A methionine sat at the middle of this site, on a loop between a lysine and a phenylalanine, offering a greasy, flexible side chain to any partner. It belonged to our target, an ASCH domain-containing protein, and facing it was a helical minibinder of 90 residues. Nothing here was measured: structures and outcomes alike were computational predictions.

The target sequence: MQKIMFDDRYGLTQAVIDGRKTVTRRTELEDDANYVARHWNQIYHPQHCYYRDARGLCQLVNRQTDKVFVPRYKLGEIVAVAQSYRDAGYECLPYRDTDEYVYLKRDGVVIPDLSVAAAGVTNKMFASAKQMPYRVWITGIRIERLQDISDEDCLREGVCYLPEIDRYYFERKDKEQGFYFNSPREAFAALIDKVSGKGTWNSNPFVVVYEFEVMQ

The starting binder: MSEEEEVERIFREAGARVLDELYEAFQDFRTEVLGPRPASLSSEELRRLAREKAAEWLKENGLDESEVERTAEILLAMYIYQRKNPGSVI

In the starting model, the binder's second and fourth helices met at the target's Met125, while its C-terminal tail ran past the target's Arg26 and Val195. Every mutation was made in the binder, and each round built on the running best.

## Round 1: Y23W

We began with the binder's Tyr23, which lay against the target's Asn123 and Met125 from helix 2. It was Y23W that was being evaluated, and the resulting binder was predicted to hold about as tightly as the start. Tryptophan kept the same partners, while the binder's Phe26 lost the target's Met125 and the tail shed some packing. The larger ring apparently offered nothing extra, so tyrosine stayed.

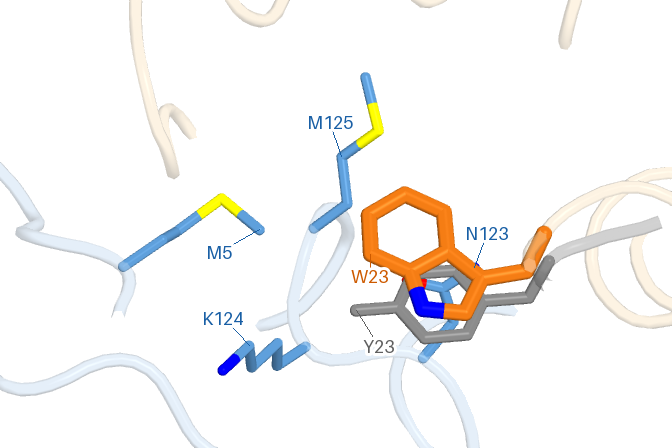
Y23W beside the target's Asn123 and Met125, with the old side chain gray, the new one orange and target residues blue. Dashes in these pictures mark polar contacts in a single prediction; some don't hold up in repeat predictions, and the text doesn't count them.

## Round 2: R12I, E32G, G35S, V89I

The binder's Arg12, Glu32 and Gly35 only grazed the target, whereas its Val89, in the tail, rested on the target's Met5, Phe6, Asp7 and Val195. With R12I, E32G, G35S and V89I together, the binder was expected to bind less tightly. No reliable pose emerged. Glycine may have loosened helix 2, but no single mutation could be blamed, and all were dropped.

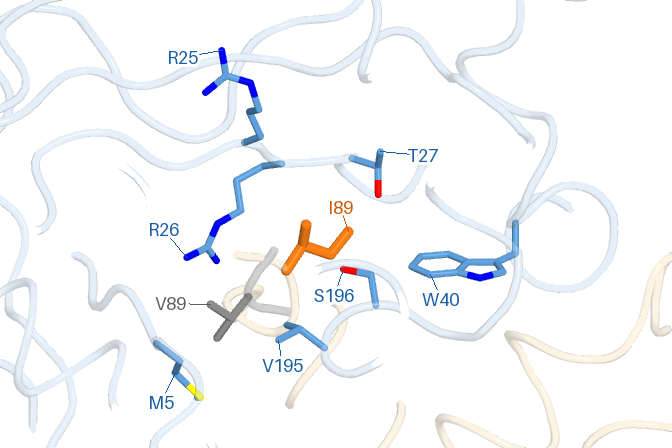
V89I near the target's Met5, Arg26 and Val195.

## Round 3: S88N

Next came S88N, at a tail serine whose backbone hydrogen-bonded to the target's Arg26. The predicted verdict was a binder on par with the running best. Asparagine merely brushed that arginine, and the binder's Gln82 and Ile90 each lost some packing. The tail seemed able to shift at little cost, and we kept serine.

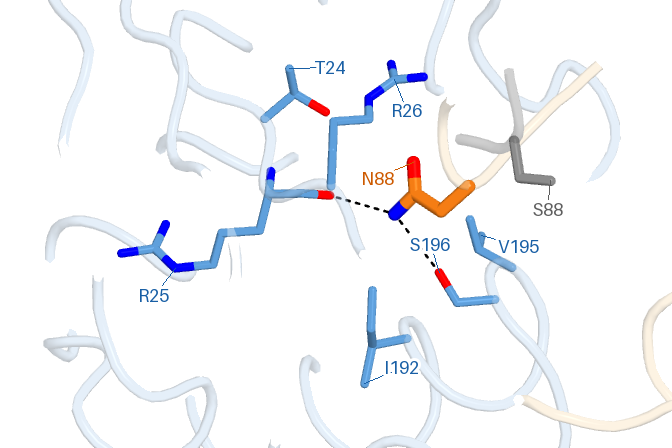
S88N near the target's Arg25 and Arg26.

## Round 4: V89T

V89T put a hydroxyl in place of a methyl group on the binder's valine that lay over the target's Met5, Phe6, Asp7 and Val195. Introduced into the running best, it produced no net change in predicted binding. Threonine only skimmed the target's Arg25, Arg26, Val195 and Ser196, suggesting that the valine's greasy contacts had been worth little. It was not adopted.

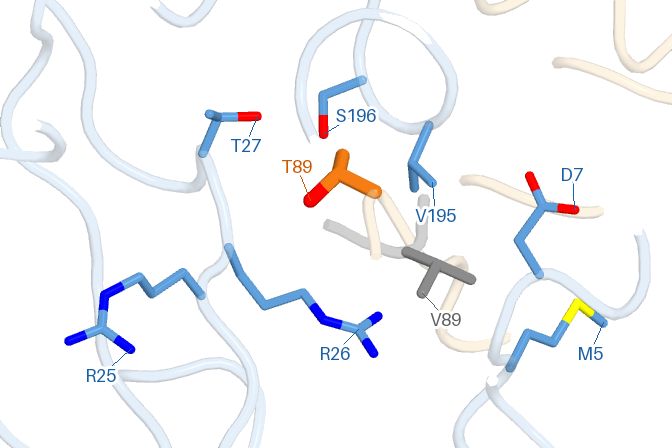
V89T among the target's Arg26, Thr27, Val195 and Ser196.

## Round 5: T31S

The binder's Thr31, on helix 2, lightly touched the target's Arg9, Lys194, Val195, Gly197 and Lys198. Here it was T31S under evaluation, and the result was a looser binder by prediction, with no dependable pose. Such faint contacts hardly explained the loss, though the missing methyl may have helped seat the helix. Threonine remained.

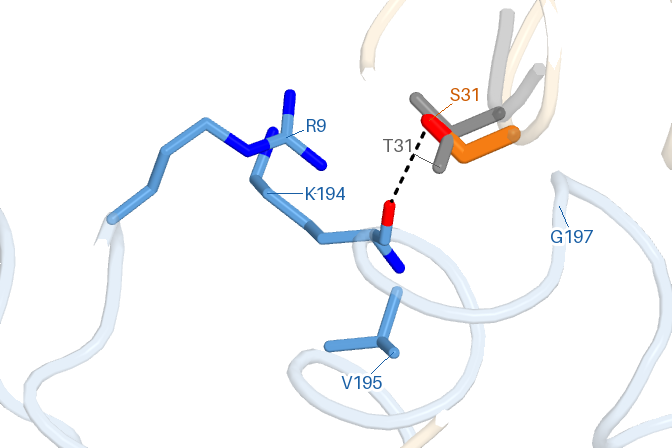
T31S beside the target's Arg9, Lys194 and Val195.

## Round 6: F11L

Over on helix 1, the binder's Phe11 leaned on the target's Phe126. With F11L, the binder was expected to bind more tightly. Leucine kept that contact, and the binder's Asp20 settled against the target's Thr122, although the tail lost some packing. Perhaps the smaller hydrophobe let the helices sit more closely. This became the running best.

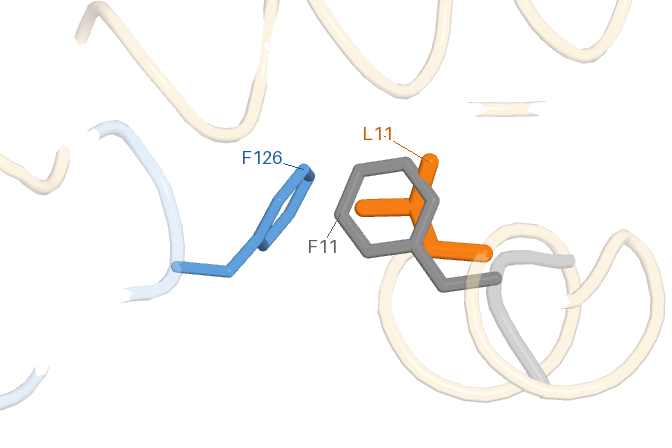
F11L next to the target's Phe126.

## Round 7: T31E

By now the binder's Thr31 rested on the target's Val195, and T31E gave it a longer, charged side chain. The computed outcome was a far looser binder, which could not be placed with confidence. A carboxylate was probably a poor substitute for a compact side chain against valine, even with the target's Arg9 nearby. We discarded it.

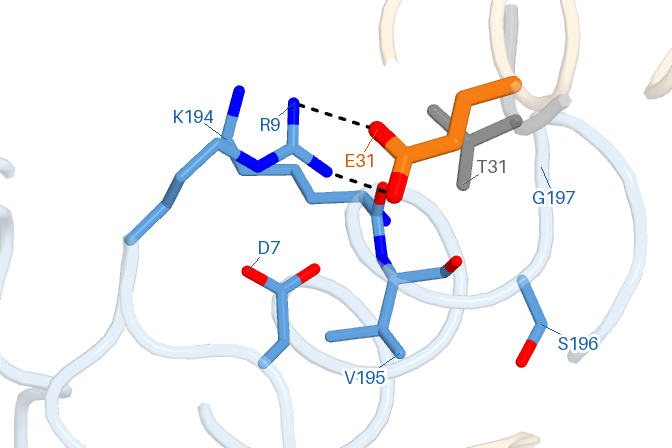
T31E near the target's Arg9 and Val195.

## Round 8: L11P, F26L, R30E, Y81M

In the binder, Leu11, Phe26 and Tyr81 together covered the target's Met125 and Phe126, while Arg30 sat near the like charge of the target's Arg9. Introduced into the running best, L11P, F26L, R30E and Y81M produced a large loss in predicted binding. No convincing pose remained. A proline within a helix and the removal of aromatic rings were both plausible causes, and could have hidden any benefit from the charge reversal. None was kept.

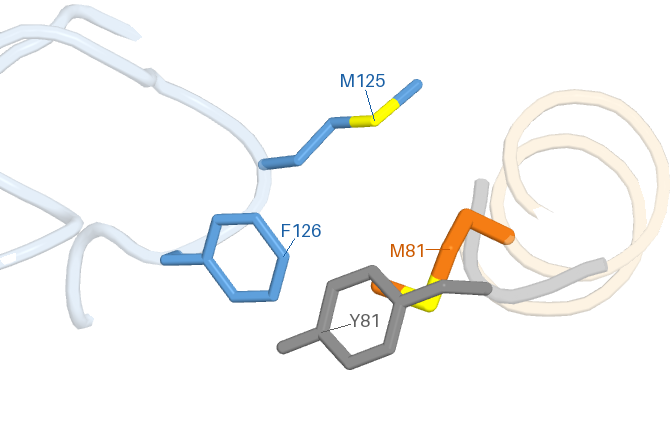
Y81M beside the target's Met125 and Phe126.

## Round 9: A16L, F26V, G35S, I90E

The binder's Ala16 nestled against the target's Ala118 and Ala119, its Phe26 met the target's Met125, and its Gly35 scarcely reached the surface. Its Ile90 lay on the target's Leu191, Ile192 and Val195. It was A16L, F26V, G35S and I90E that were being evaluated, and the resulting binder was predicted to be much looser, without a trustworthy pose. Crowding, lost packing or a charge among hydrophobes could each have contributed. The set was abandoned.

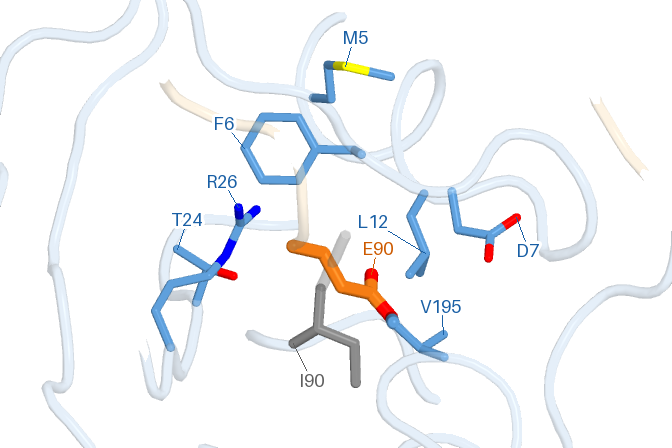
I90E near the target's Phe6, Leu12, Arg26 and Val195.

## Round 10: T31S

T31S returned, this time in the Leu11 background, where the binder's threonine pressed on the target's Val195. With serine, the binder was expected to bind far less tightly, and again its placement was uncertain. Serine retained the hydroxyl, so these losses, along with that of glutamate, pointed to threonine's compact, branched shape. Threonine stayed.

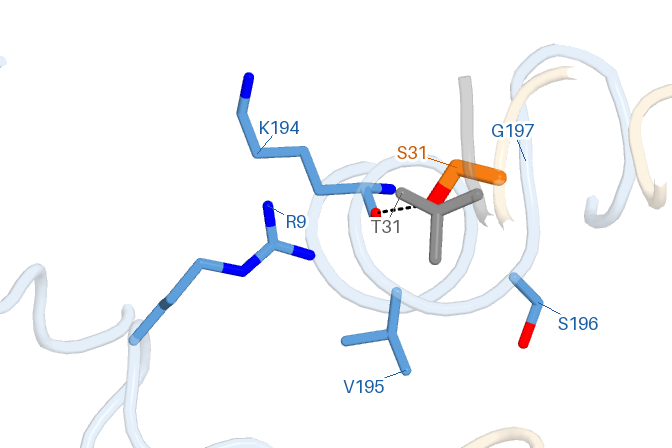
T31S with the target's Arg9, Val195 and Ser196.

## Round 11: F26D

F26D altered only the binder's Phe26, which lay against the target's Met125. The prediction came back far weaker than the running best, and no credible pose was found. Aromatic rings pack well on methionine, whereas aspartate is short and costly to bury. Losing the ring may also have mattered in the mixed sets containing leucine or valine here. We retained phenylalanine.

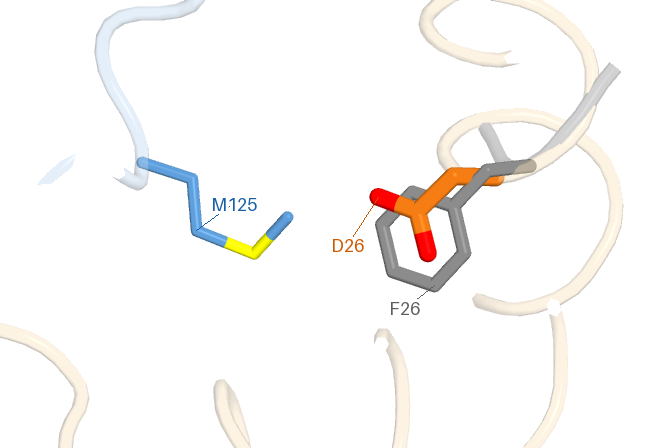
F26D opposite the target's Met125.

## Round 12: R30Y

R30Y removed the positive charge that the binder's Arg30 held close to the target's Arg9. Introduced into the running best, it produced a loss in modelled binding. The pose shifted: tyrosine hydrogen-bonded to the target's Glu28 and lay on its Arg38, while the binder's Asp20 lost its packing on the target's Thr122. The new contacts apparently did not repay that displacement, so arginine stayed.

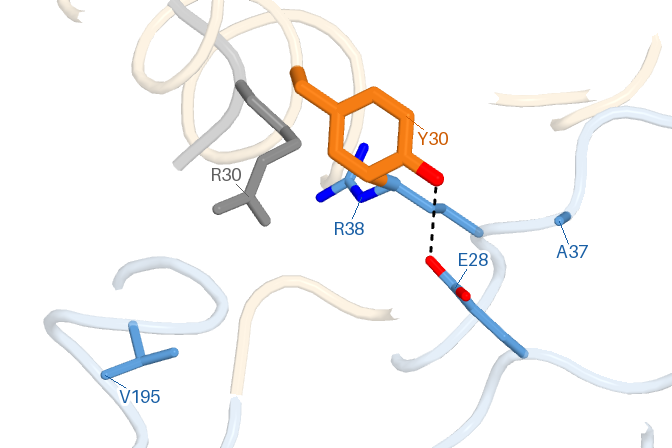
R30Y near the target's Glu28 and Arg38.

## Round 13: P86F

At the end of helix 4, the binder's Pro86 touched the target's Arg72. It was P86F that came under evaluation, and the resulting binder was predicted to be far tighter. Phenylalanine reached the target's Lys3, Met5 and Met125, and the binder's Ser88 gained a hydrogen bond to the backbone of the target's Thr27. The ring probably filled a greasy space between the methionines that proline had left open. We carried it forward.

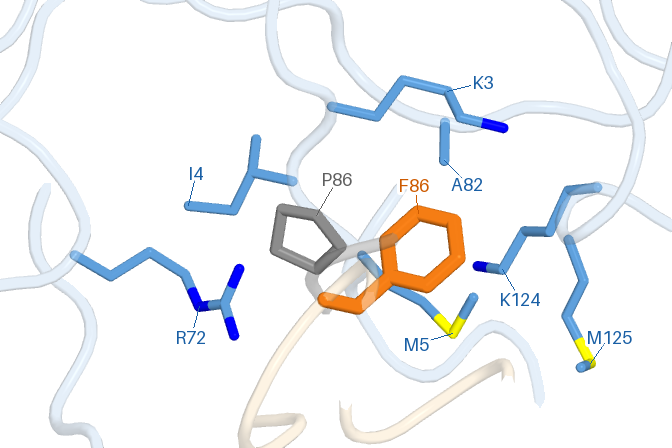
P86F among the target's Lys3, Met5, Arg72 and Met125.

## Round 14: V89T

V89T was now tried with Leu11 and Phe86 in place. The binder's valine lay on the target's Met5, Phe6 and Asp7, with a backbone hydrogen bond to its Ser196. With threonine, the binder was expected to bind more tightly. The new residue hydrogen-bonded to the target's Thr27 and rested on its Ser196, while the binder's Ser88 switched to the target's Asp31. Unlike in round 4, the hydroxyl had found a partner, perhaps because the tail now sat differently. This became the running best.

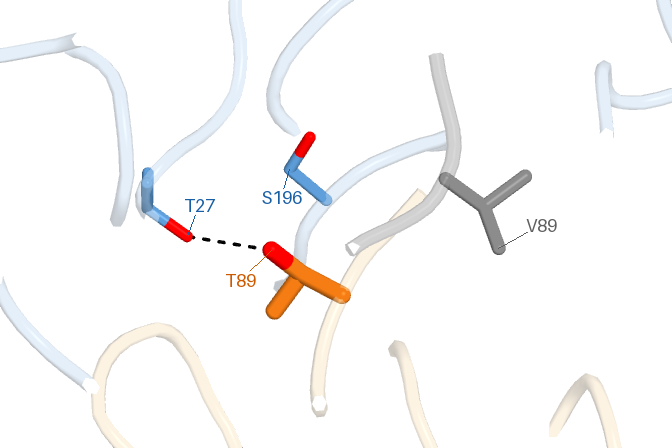
V89T near the target's Thr27 and Ser196, with the old binder laid onto the new pose.

## Round 15: A14G, D20N, Y23F, S88D

The binder's Ala14 had no steady partner, and its Asp20 hydrogen-bonded to the target's Thr122. Its Tyr23 lay on the target's Asn123 and Met125, and its Ser88 bonded to the target's Asp31. For A14G, D20N, Y23F and S88D together, the computed verdict was a tighter binder, and all were kept.

Asn20 added hydrogen bonds to the target's backbone at Ala118, Thr122 and Asn123, and Phe23 extended its reach to the target's Lys124. Gly14 and Asp88 made no lasting contact. The new bonds were an appealing explanation, but this round alone could not assign credit.

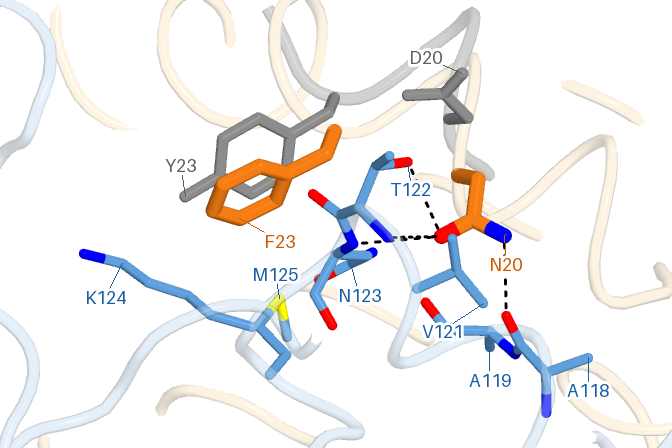
D20N and Y23F along the target's Ala118, Thr122, Asn123, Lys124 and Met125.

## Round 16: F23Y

F23Y restored the hydroxyl to the binder's ring lying over the target's Asn123, Lys124 and Met125. Introduced into the running best, it produced no net change in predicted binding. Tyrosine had the same partners, so the swap to phenylalanine had probably contributed little. As with tryptophan earlier, the choice of aromatic seemed unimportant. Phenylalanine stayed.

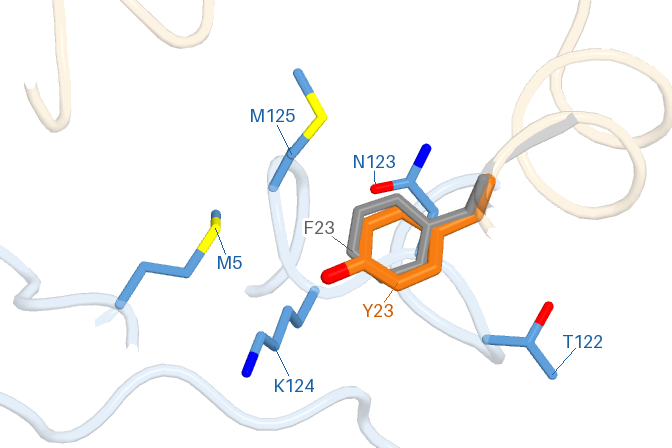
F23Y beside the target's Asn123, Lys124 and Met125.

## Round 17: F86W

The binder's Phe86 sat among the target's Lys3, Met5 and Met125. It was F86W that was being evaluated, and the resulting binder was looser by prediction. Tryptophan preserved that packing and even added a hydrogen bond to the backbone of the target's Lys3, so the contacts did not explain the loss. Possibly a space that suited phenylalanine better than proline was too snug for an indole. We kept phenylalanine.

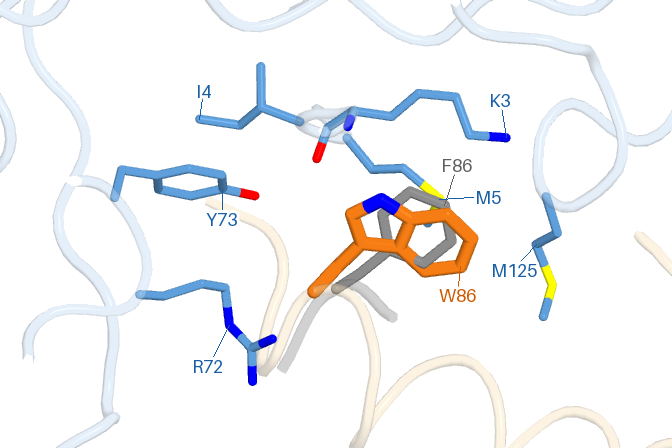
F86W among the target's Lys3, Met5 and Met125.

## Round 18: N20D

N20D returned aspartate to the position where the binder's asparagine bonded to the target's backbone at Ala118, Thr122 and Asn123. With it, the binder was expected to bind less tightly. Aspartate still reached the side chain of Thr122 and the backbone of Asn123, but lost the other backbone bonds. An amide can donate hydrogen bonds to carbonyls, which a carboxylate cannot, and that likely gave asparagine its share of the gain in round 15. Asparagine stayed.

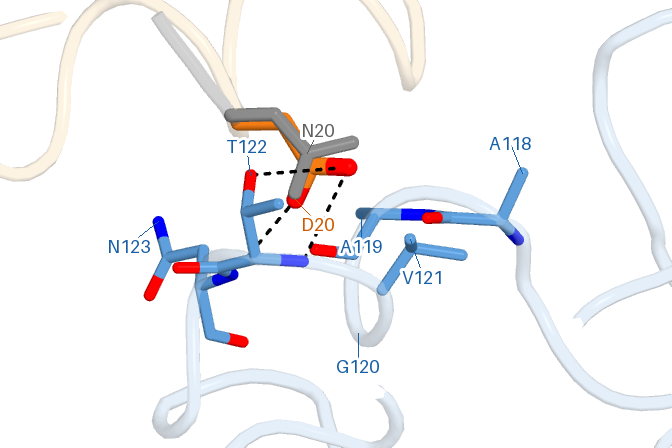
N20D beside the target's Ala118, Thr122 and Asn123.

## The design and the site

The overall best was the design from round 15, carrying F11L, A14G, D20N, Y23F, P86F, S88D and V89T. It was predicted to bind far more tightly than the start, with a confidently modelled interface.

Its sequence: MSEEEEVERILREGGARVLNELFEAFQDFRTEVLGPRPASLSSEELRRLAREKAAEWLKENGLDESEVERTAEILLAMYIYQRKNFGDTI

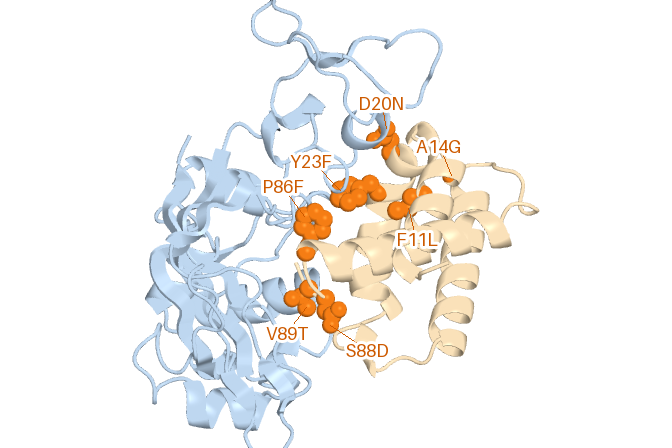
The final complex, with the target pale blue, the binder pale orange and the side chains that differ from the start as orange spheres.

So what did this target want? Above all, the predictions favored hydrophobic cover for its Met125 and Phe126. On the binder, that meant phenylalanine at 86, reaching across to the target's Met5, phenylalanine at 26, an aromatic at 23 and leucine at 11. The binder's Leu19, Met78 and Tyr81 completed the patch, though none was tested alone.

Around that core, the predictions favored asparagine at binder position 20, bonding to the target's loop backbone, and threonine at 31, between the target's Val195 and Arg9. Threonine at 89 helped only in the later background, and its contacts did not persist in the final model.

The choices they argued against were serine or glutamate at 31, aspartate at 20 or 26, tyrosine at 30, and proline or tryptophan at 86. Fit appeared to matter more than bulk, and the worth of a polar group seemed to depend on what lay within its reach.